Designing a nanobody against a putative sigma-54 modulation protein

The target is a putative sigma-54 modulation protein from Wenyingzhuangia, possibly a single domain of it. The site pairs an N-terminal strand with a neighboring helical face.

Target sequence: MEINFEYPNVSASDRLEAYAIEKLKNLDVKYNFLINADVYFKKENTTSDKTGAICGIRIHGNGVTFFAEASKDNFENAVLEVIKELEPQLKKKKSKLASH

Starting nanobody: QVQLQESGGGLVQAGGSLRLSCAASGSTDSIIFMGWYRQAPGKEREFVAGIISASLTLYADSVKGRFTISRDNDTVYLQMNSLKPEDTAVYYCAAGEGYLVRRASYIDYWGQGTQVTVSS

Folding the sequences together gives this model.
């Protein structure tokens, strides 16, 4: 799976990329039909200090797009939430493919 | 100890193609990352492309759509298409035991380098 990173309004971070790469590697091992992932990190101005760090991940594979986005108090927590939201979608697709 | 051996460098005209190979040997079980860096004269080594585990790939923006990395066991390949004079550099095979891959300081093992020269 090819990974691409975007930082629309925040500075790039090697540690944040490494964190996301590790989580996506775990998905790529479990789901062998993934082609690419587009990962973005952005910050939004909110009235809450418990949100505003946004991660979105779009994964393309087997003619289907899987997507999740989360806003959390920091980017690592946003990555974790997005991975949690993607995994049920990927697991459901894997089960359908295995029925063949 | 891990040893990296590159091959496939050379001289090519602009718009041409080259294919680099790198074979890893030794204690390769701890290797998570394999990939390529390059160094032009007077510049620092820069990330080009990498593969994590068996199939998870990353590219520098300057080579996306032109270069393709692939891996077969402990050998990685870099297919370089649509080559430009600015691609002229020494290309180094790189291997790492972690997920920090964007800077040369994160890399645990280096090859000797292979020269790629793109003439206009």
């Amino acid at each position: 799976m090819e990974i691409n990173f975007e930082y629309p309004n925040v500075s790039a971070s090697d540690r944040l990329e490494a964190y996301a790469i590790e989580k996506l590697k775990n998905l790529d091992v479990k789901y062998n039909f993934l082609i690419n992932a587009d990962v973005y990190f952005k910050k939004e101005n909110t009235t809450s200090d418990k949100t505003g760090a946004i991660c979105g991940i779009r994964i393309h594979g087997n003619g289907v797009t899987f997507f999740a986005e989360a806003s959390k108090d920091n980017f690592e927590n946003a990555v974790l939430e997005v991975i949690k939201e993607l995994e049920p979608q990927l697991k459901k697709k894997k089960s359908k493919l295995a029925s063949h | 100890q891990v040893q990296l051996q590159e091959s496939g460098g050379g001289l090519v005209q602009a718009g041409g193609s080259l294919r680099l190979s790198c074979a890893a040997s030794g204690s390769t079980d701890s290797i998570i990352f394999m990939g390529w860096y390059r160094q032009a004269p007077g510049k620092e080594r820069e990330f080009v492309a990498g593969i994590i585990s068996a199939s998870l790939t990353l590219y520098a923006d300057s080579v996306k759509g032109r270069f393709t990395i692939s891996r077969d066991n402990d050998t990685v390949y870099l297919q370089m298409n649509s080559l430009k004079p600015e691609d002229t550099a020494v290309y180094y095979c790189a291997a790492g035991e972690g997920y920090l891959v964007r800077r040369a300081s994160y890399i645990d093992y280096w090859g000797q380098g292979t020269q790629v020269t793109v003439s206009s």

Numbering runs sequentially along each chain, without an antibody scheme. The nanobody starts with CDR2 along the target's strand (M1 to F5) and CDR3 against its helix. All structures and binding outcomes here are computed, not measured. Each candidate mutates the incumbent, the best nanobody so far.

1. Does Y99F/R102E weaken or strengthen the binder's grip? It weakens the predicted grip greatly, leaving no reliable pose. In CDR3, Y99 loses the hydroxyl it needs to hydrogen-bond with target K25, and R102's salt bridge partner, target E17, would now face a like charge. Either could be responsible.

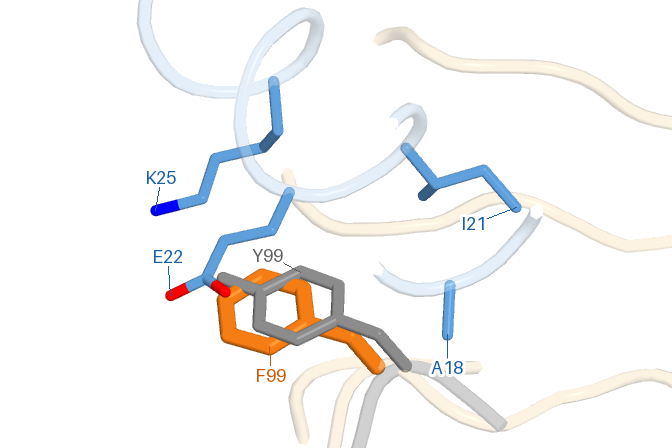
Y99F overlaid on the earlier pose near target A18, I21, E22 and K25, with the old side chain gray, the new orange and target residues blue. Only one of the repeated predictions is pictured each time, with dashes for its possible hydrogen bonds; the text counts only contacts that most of the models share.

2. Does L58I/V101L render the binder less effective? No, it is predicted to be more effective and becomes the incumbent. CDR2's I58 keeps target I21 but lets go of F5, while CDR3's L101 just grazes I21. Binder I52 and S53 also lose packing, so the contacts do not explain the gain.

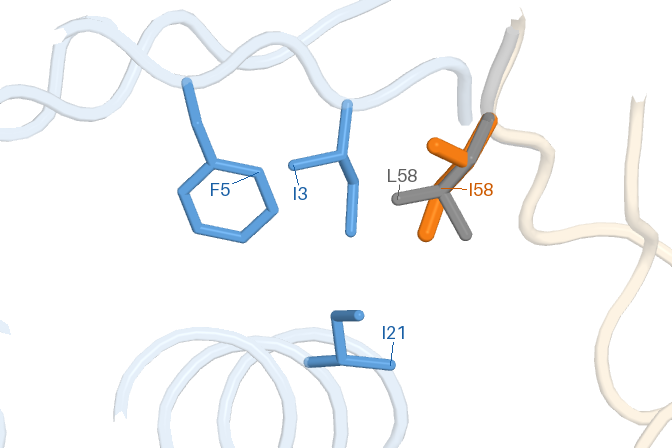
L58I beside target I3, F5 and I21.

3. Would Y99H/R102H disrupt binding? Yes, modelled binding is badly disrupted, with no trustworthy pose. Histidine offers less surface than Y99 to target A18 and E22. Short and mostly uncharged, it is also an unlikely substitute in R102's salt bridge to target E17.

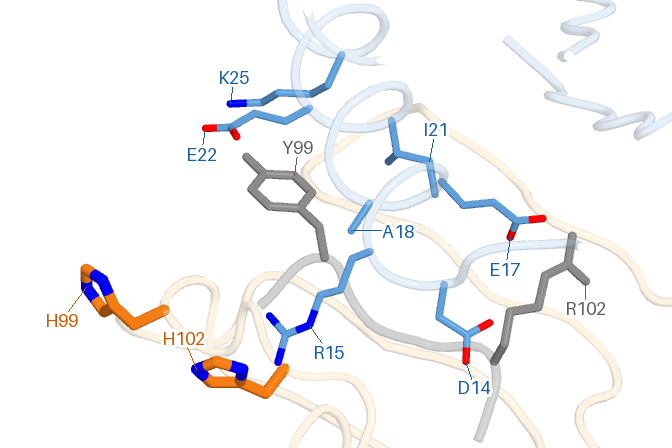
Y99H/R102H overlaid on the earlier pose near target E17, A18 and E22.

4. If the incumbent acquires T57S/R103L, which way does binding move? Sharply downward, by prediction. S57 retains CDR2's backbone hydrogen bonds to target M1 and I3. In CDR3, L103 merely rests against target D14 where arginine made a salt bridge, and binder Y106 leaves D14 to hydrogen-bond with target R15. Losing the charge pair plausibly unsettles the loop.

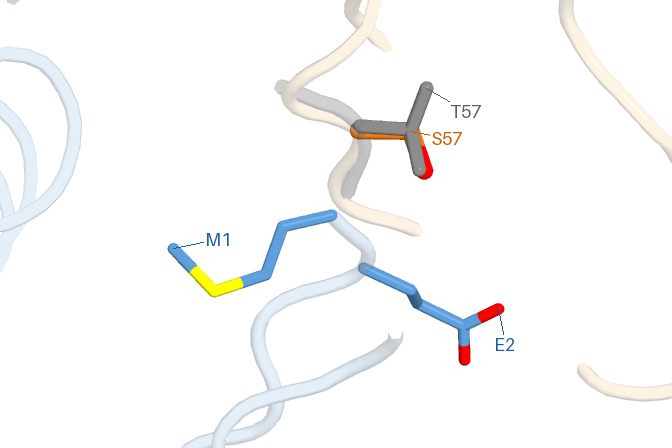
T57S beside target M1 and E2.

5. Does I52W/Y106H loosen or tighten the grip? It loosens the computed grip considerably. CDR2's W52 packs against target I21, and binder I58 and R102 gain packing too. However, CDR3's H106 scarcely reaches target D14, which tyrosine both covered and hydrogen-bonded. The added packing may not make up for that.

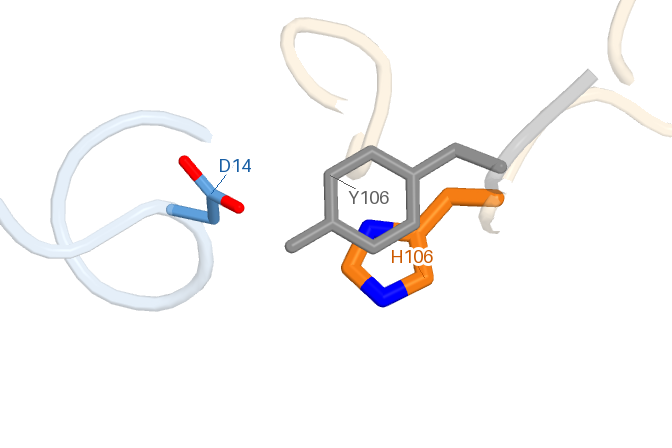
Y106H beside target D14.

6. Does T28L/L56V make the binder less effective? No, predicted binding improves, and this candidate takes over. Binder position 28, in CDR1, makes no lasting contact either way. CDR2's V56 keeps target I3 and K25 and trades L24 for D28. A compact, branched side chain may suit this strand pairing, though its effect is not isolated.

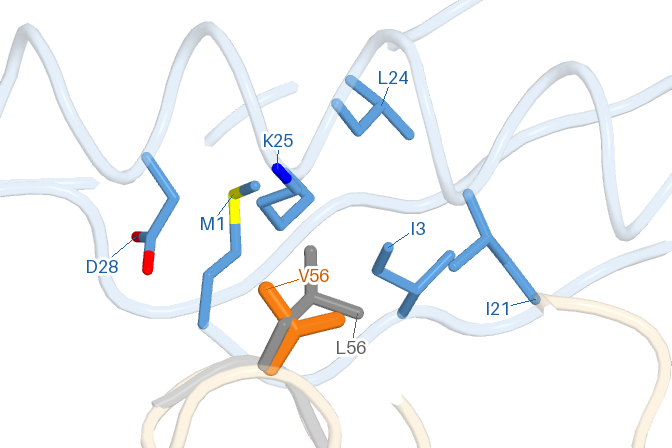
L56V among target I3, L24, K25 and D28.

7. Would T57I/R103L disrupt binding? Yes, severely in the model. I57 preserves the backbone bonds and adds packing on target E2, but L103 again forfeits the salt bridge to target D14, and binder R102 and Y106 lose hold of that aspartate. The repeated pattern points to R103L.

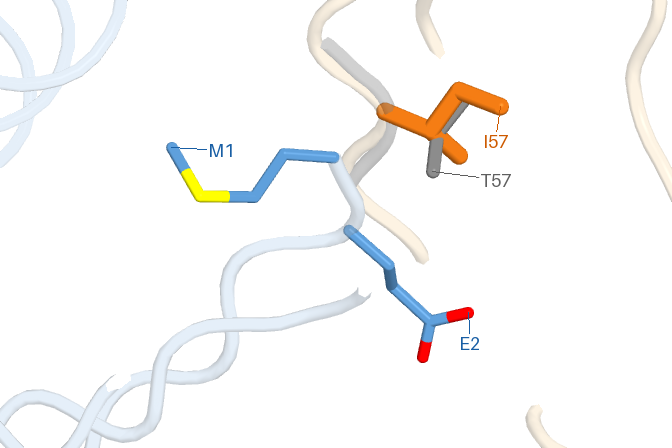
T57I beside target M1 and E2.

8. With Y99F/L100Y, where does binding go? Most likely far downward, with no dependable pose. F99 cannot hydrogen-bond to target K25, and a large ring replaces CDR3's L100, which sits against target D14, R15 and A18. Crowding is possible, but the mutations cannot be separated.

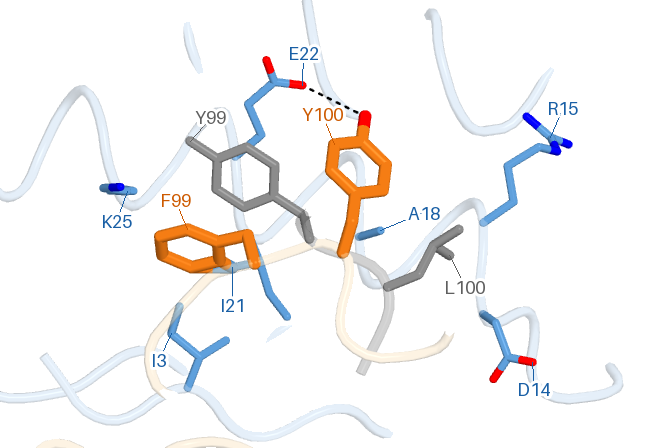
Y99F/L100Y near target D14, R15, A18, E22 and K25.

9. Does T57Y/L100Q weaken or strengthen the grip? The predicted grip is much weaker, and no pose is convincing. Tyrosine adds bulk where T57 pairs with the target's strand, while glutamine puts a polar group where L100 covers target A18. Either might be a poor fit.

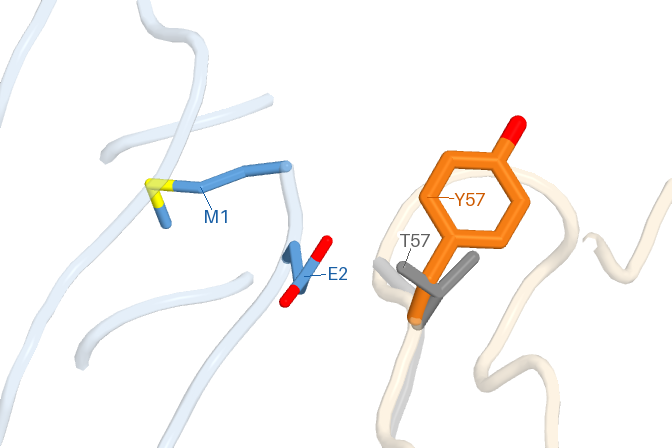
T57Y beside target M1 and E2.

10. Is the binder less effective with V56D/L101V? Yes, far less by prediction, with no settled pose. L101V restores the starting residue at a marginal contact, so suspicion falls on V56D. It would put a negative charge against the target's hydrophobic I3 and acidic D28.

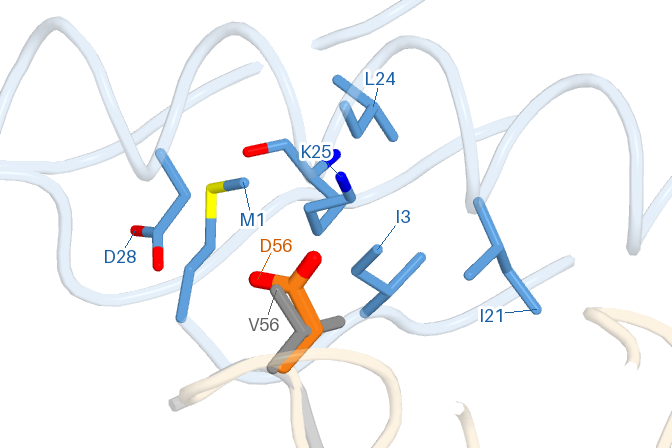
V56D overlaid on the earlier pose near target I3, K25 and D28.

11. Would S53G/G98S disrupt binding? No, it enhances modelled binding, and both mutations carry forward. CDR2's G53 gives up serine's packing on target K25, CDR3's S98 makes no steady contact, and binder Y99 also releases K25. The contacts leave the gain unexplained; altered loop flexibility is one possibility.

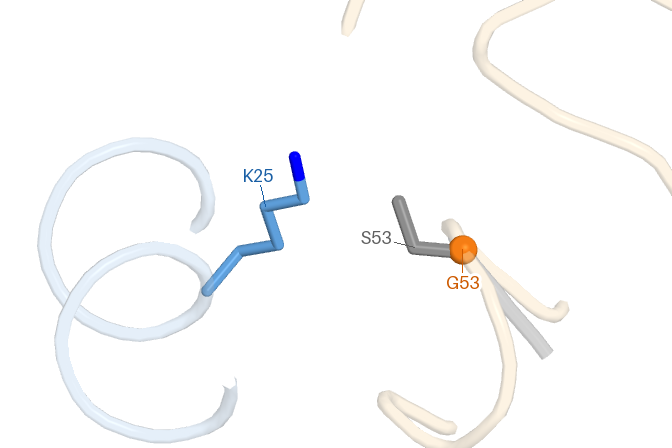
S53G beside target K25.

12. Which way does Y99H/R103Q move binding? Downward, the model suggests. H99 keeps target A18 and E22 but misses I21, which Y99 now touches. Q103 offers target D14 a neutral hydrogen bond instead of a salt bridge. A pose survives, hinting that R102H contributed to candidate 3's collapse, although the backgrounds differ.

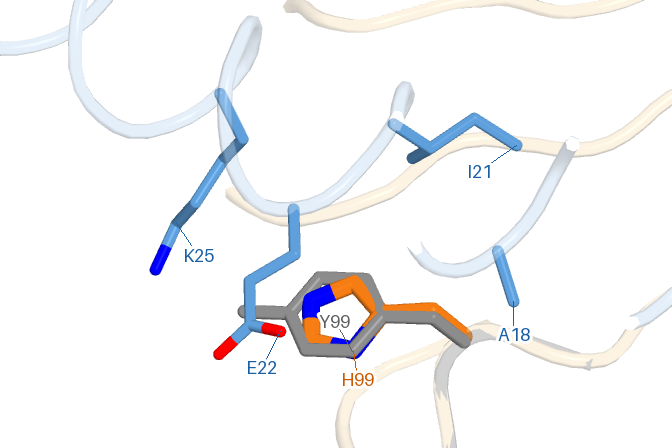
Y99H near target A18, I21 and E22.

13. Does S30G/Y106F weaken or strengthen the grip? Neither; the predicted grip is essentially unchanged, and the incumbent stays. Binder position 30, in CDR1, remains off the interface. F106 still packs on target D14 without the hydrogen bond, and binder R102's packing there lapses. The tyrosine hydroxyl looks dispensable.

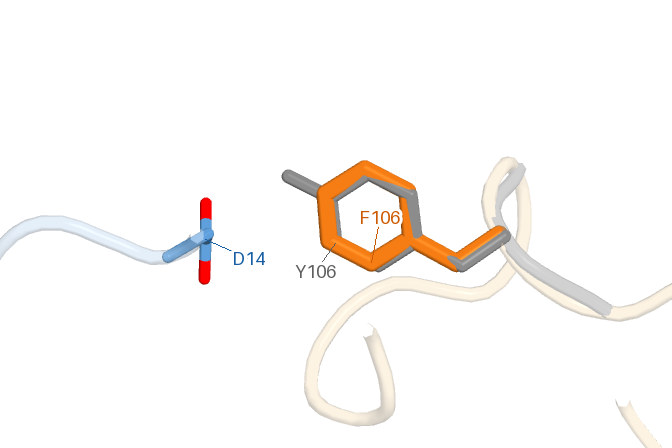
Y106F beside target D14.

14. Does Y59W/Y106I render the binder less effective? Yes, much less in the computation. CDR2's W59 lies against target E2 as tyrosine did, but I106 has no stable contact, and binder R102 again stops packing on target D14. Position 106 probably needs a large ring, though W59 may share the blame.

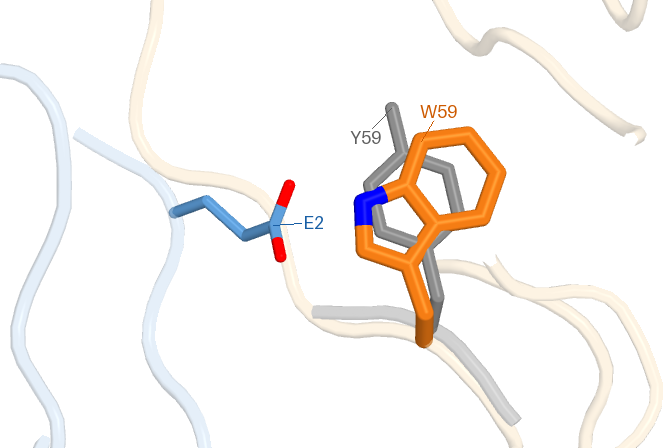
Y59W beside target E2.

15. Would A54K/Y106F disrupt binding? No, predicted binding looks undisturbed, so the incumbent remains. CDR2's K54, like the alanine, does not engage the target. F106 again covers target D14, and binder R103 packs there in place of R102. This supports the ring mattering more than its hydroxyl.

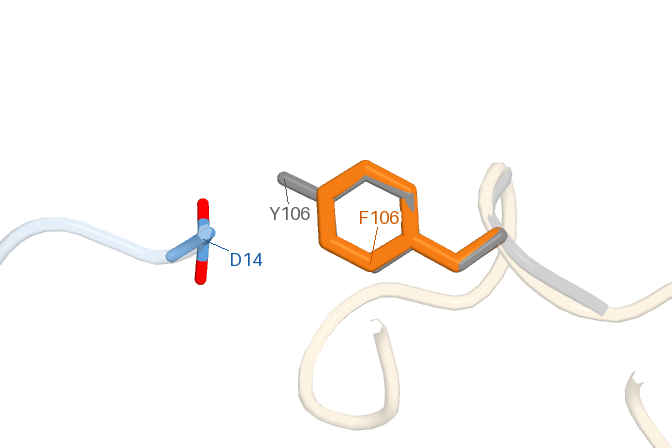
Y106F next to target D14.

16. If the incumbent gains S55V/R103K, where does binding head? Most likely downward. CDR2's V55 keeps the backbone bond to target M1 but lacks serine's hydroxyl for target D28. K103 preserves the salt bridge to target D14, so the lost hydrogen bond is the visible suspect, though lysine may not fully replace arginine.

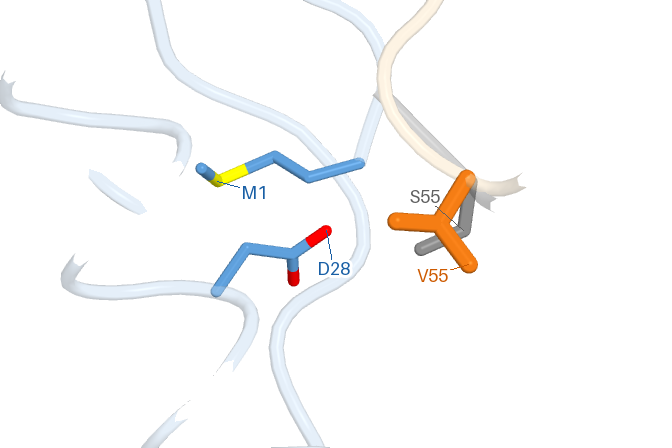
S55V beside target M1 and D28.

17. Does S55L/T57K loosen or tighten the grip? It loosens it, as modelled. Both residues maintain their backbone bonds to the target's strand, but L55 cannot hydrogen-bond with target D28. That loss again accompanies a decline, this time with R103 intact.

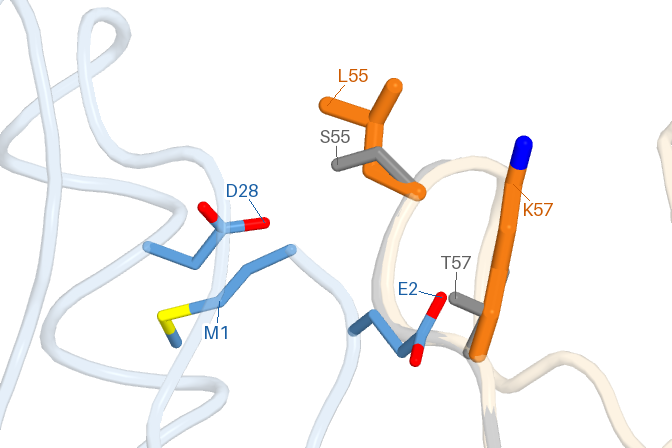
S55L/T57K near target M1, E2 and D28.

18. Is the binder less effective with S55M/L101W? Yes, it is predicted to be far less effective. M55 also drops the hydrogen bond to target D28. Binder W101 and I52 now pack on target I21, and binder R102 gains a salt bridge to target D14, yet none of this compensates. The contacts do not explain the size of the fall.

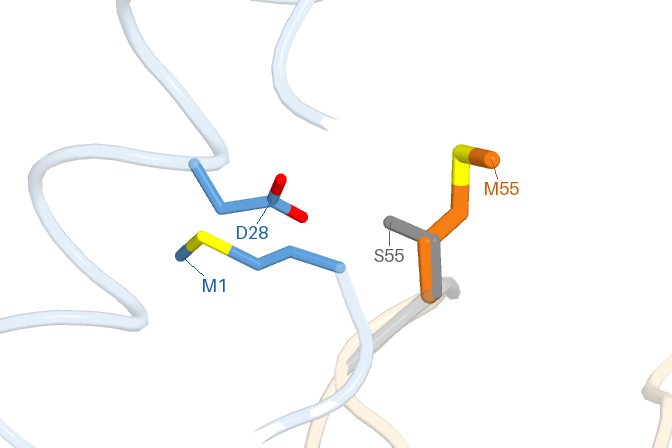
S55M beside target M1 and D28.

Candidate 11 is the best overall, carrying T28L/S53G/L56V/L58I/G98S/V101L. Its modelled interface is confident, and its predicted binding is far better than the start's.

Final nanobody: QVQLQESGGGLVQAGGSLRLSCAASGSLDSIIFMGWYRQAPGKEREFVAGIIGASVTIYADSVKGRFTISRDNDTVYLQMNSLKPEDTAVYYCAAGESYLLRRASYIDYWGQGTQVTVSS

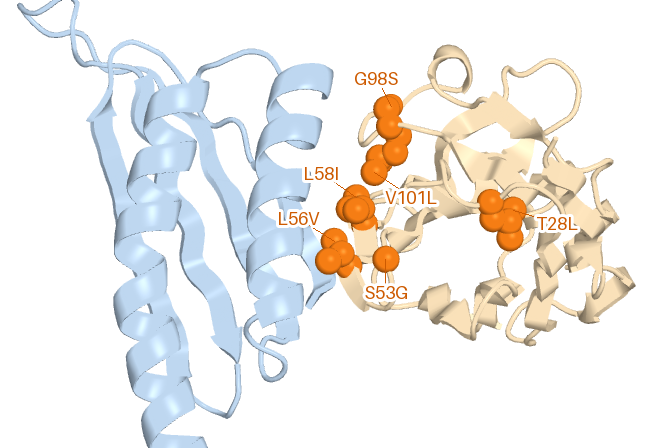
The final complex, with the target pale blue, the binder pale orange and side chains that differ from the start as orange spheres.

Because the mutations come in pairs, preferences at single positions are inferences. Along the target's strand, the predictions favor backbone pairing from binder S55 and T57 to target M1 and I3, with S55's hydroxyl reaching target D28. No replacement tried at 57 appears in an improved candidate. Compact hydrophobic V56 and I58 suit target I3 and I21, respectively, while binder Y59 and framework K64 meet target E2 and N4.

On the helix, the predictions favor arginines at binder 102 and 103 for target E17 and D14, tyrosine at 99 and leucine at 100 around target A18, and tyrosine or phenylalanine at 106 over target D14. They argue against an acid at binder 56 or 102, a hydrophobic residue at 55 or 103, and histidine or isoleucine at 106. Tryptophan at 52 or 101 adds packing on target I21, but both candidates carrying one have much poorer predicted binding, so extra contact alone is a poor guide.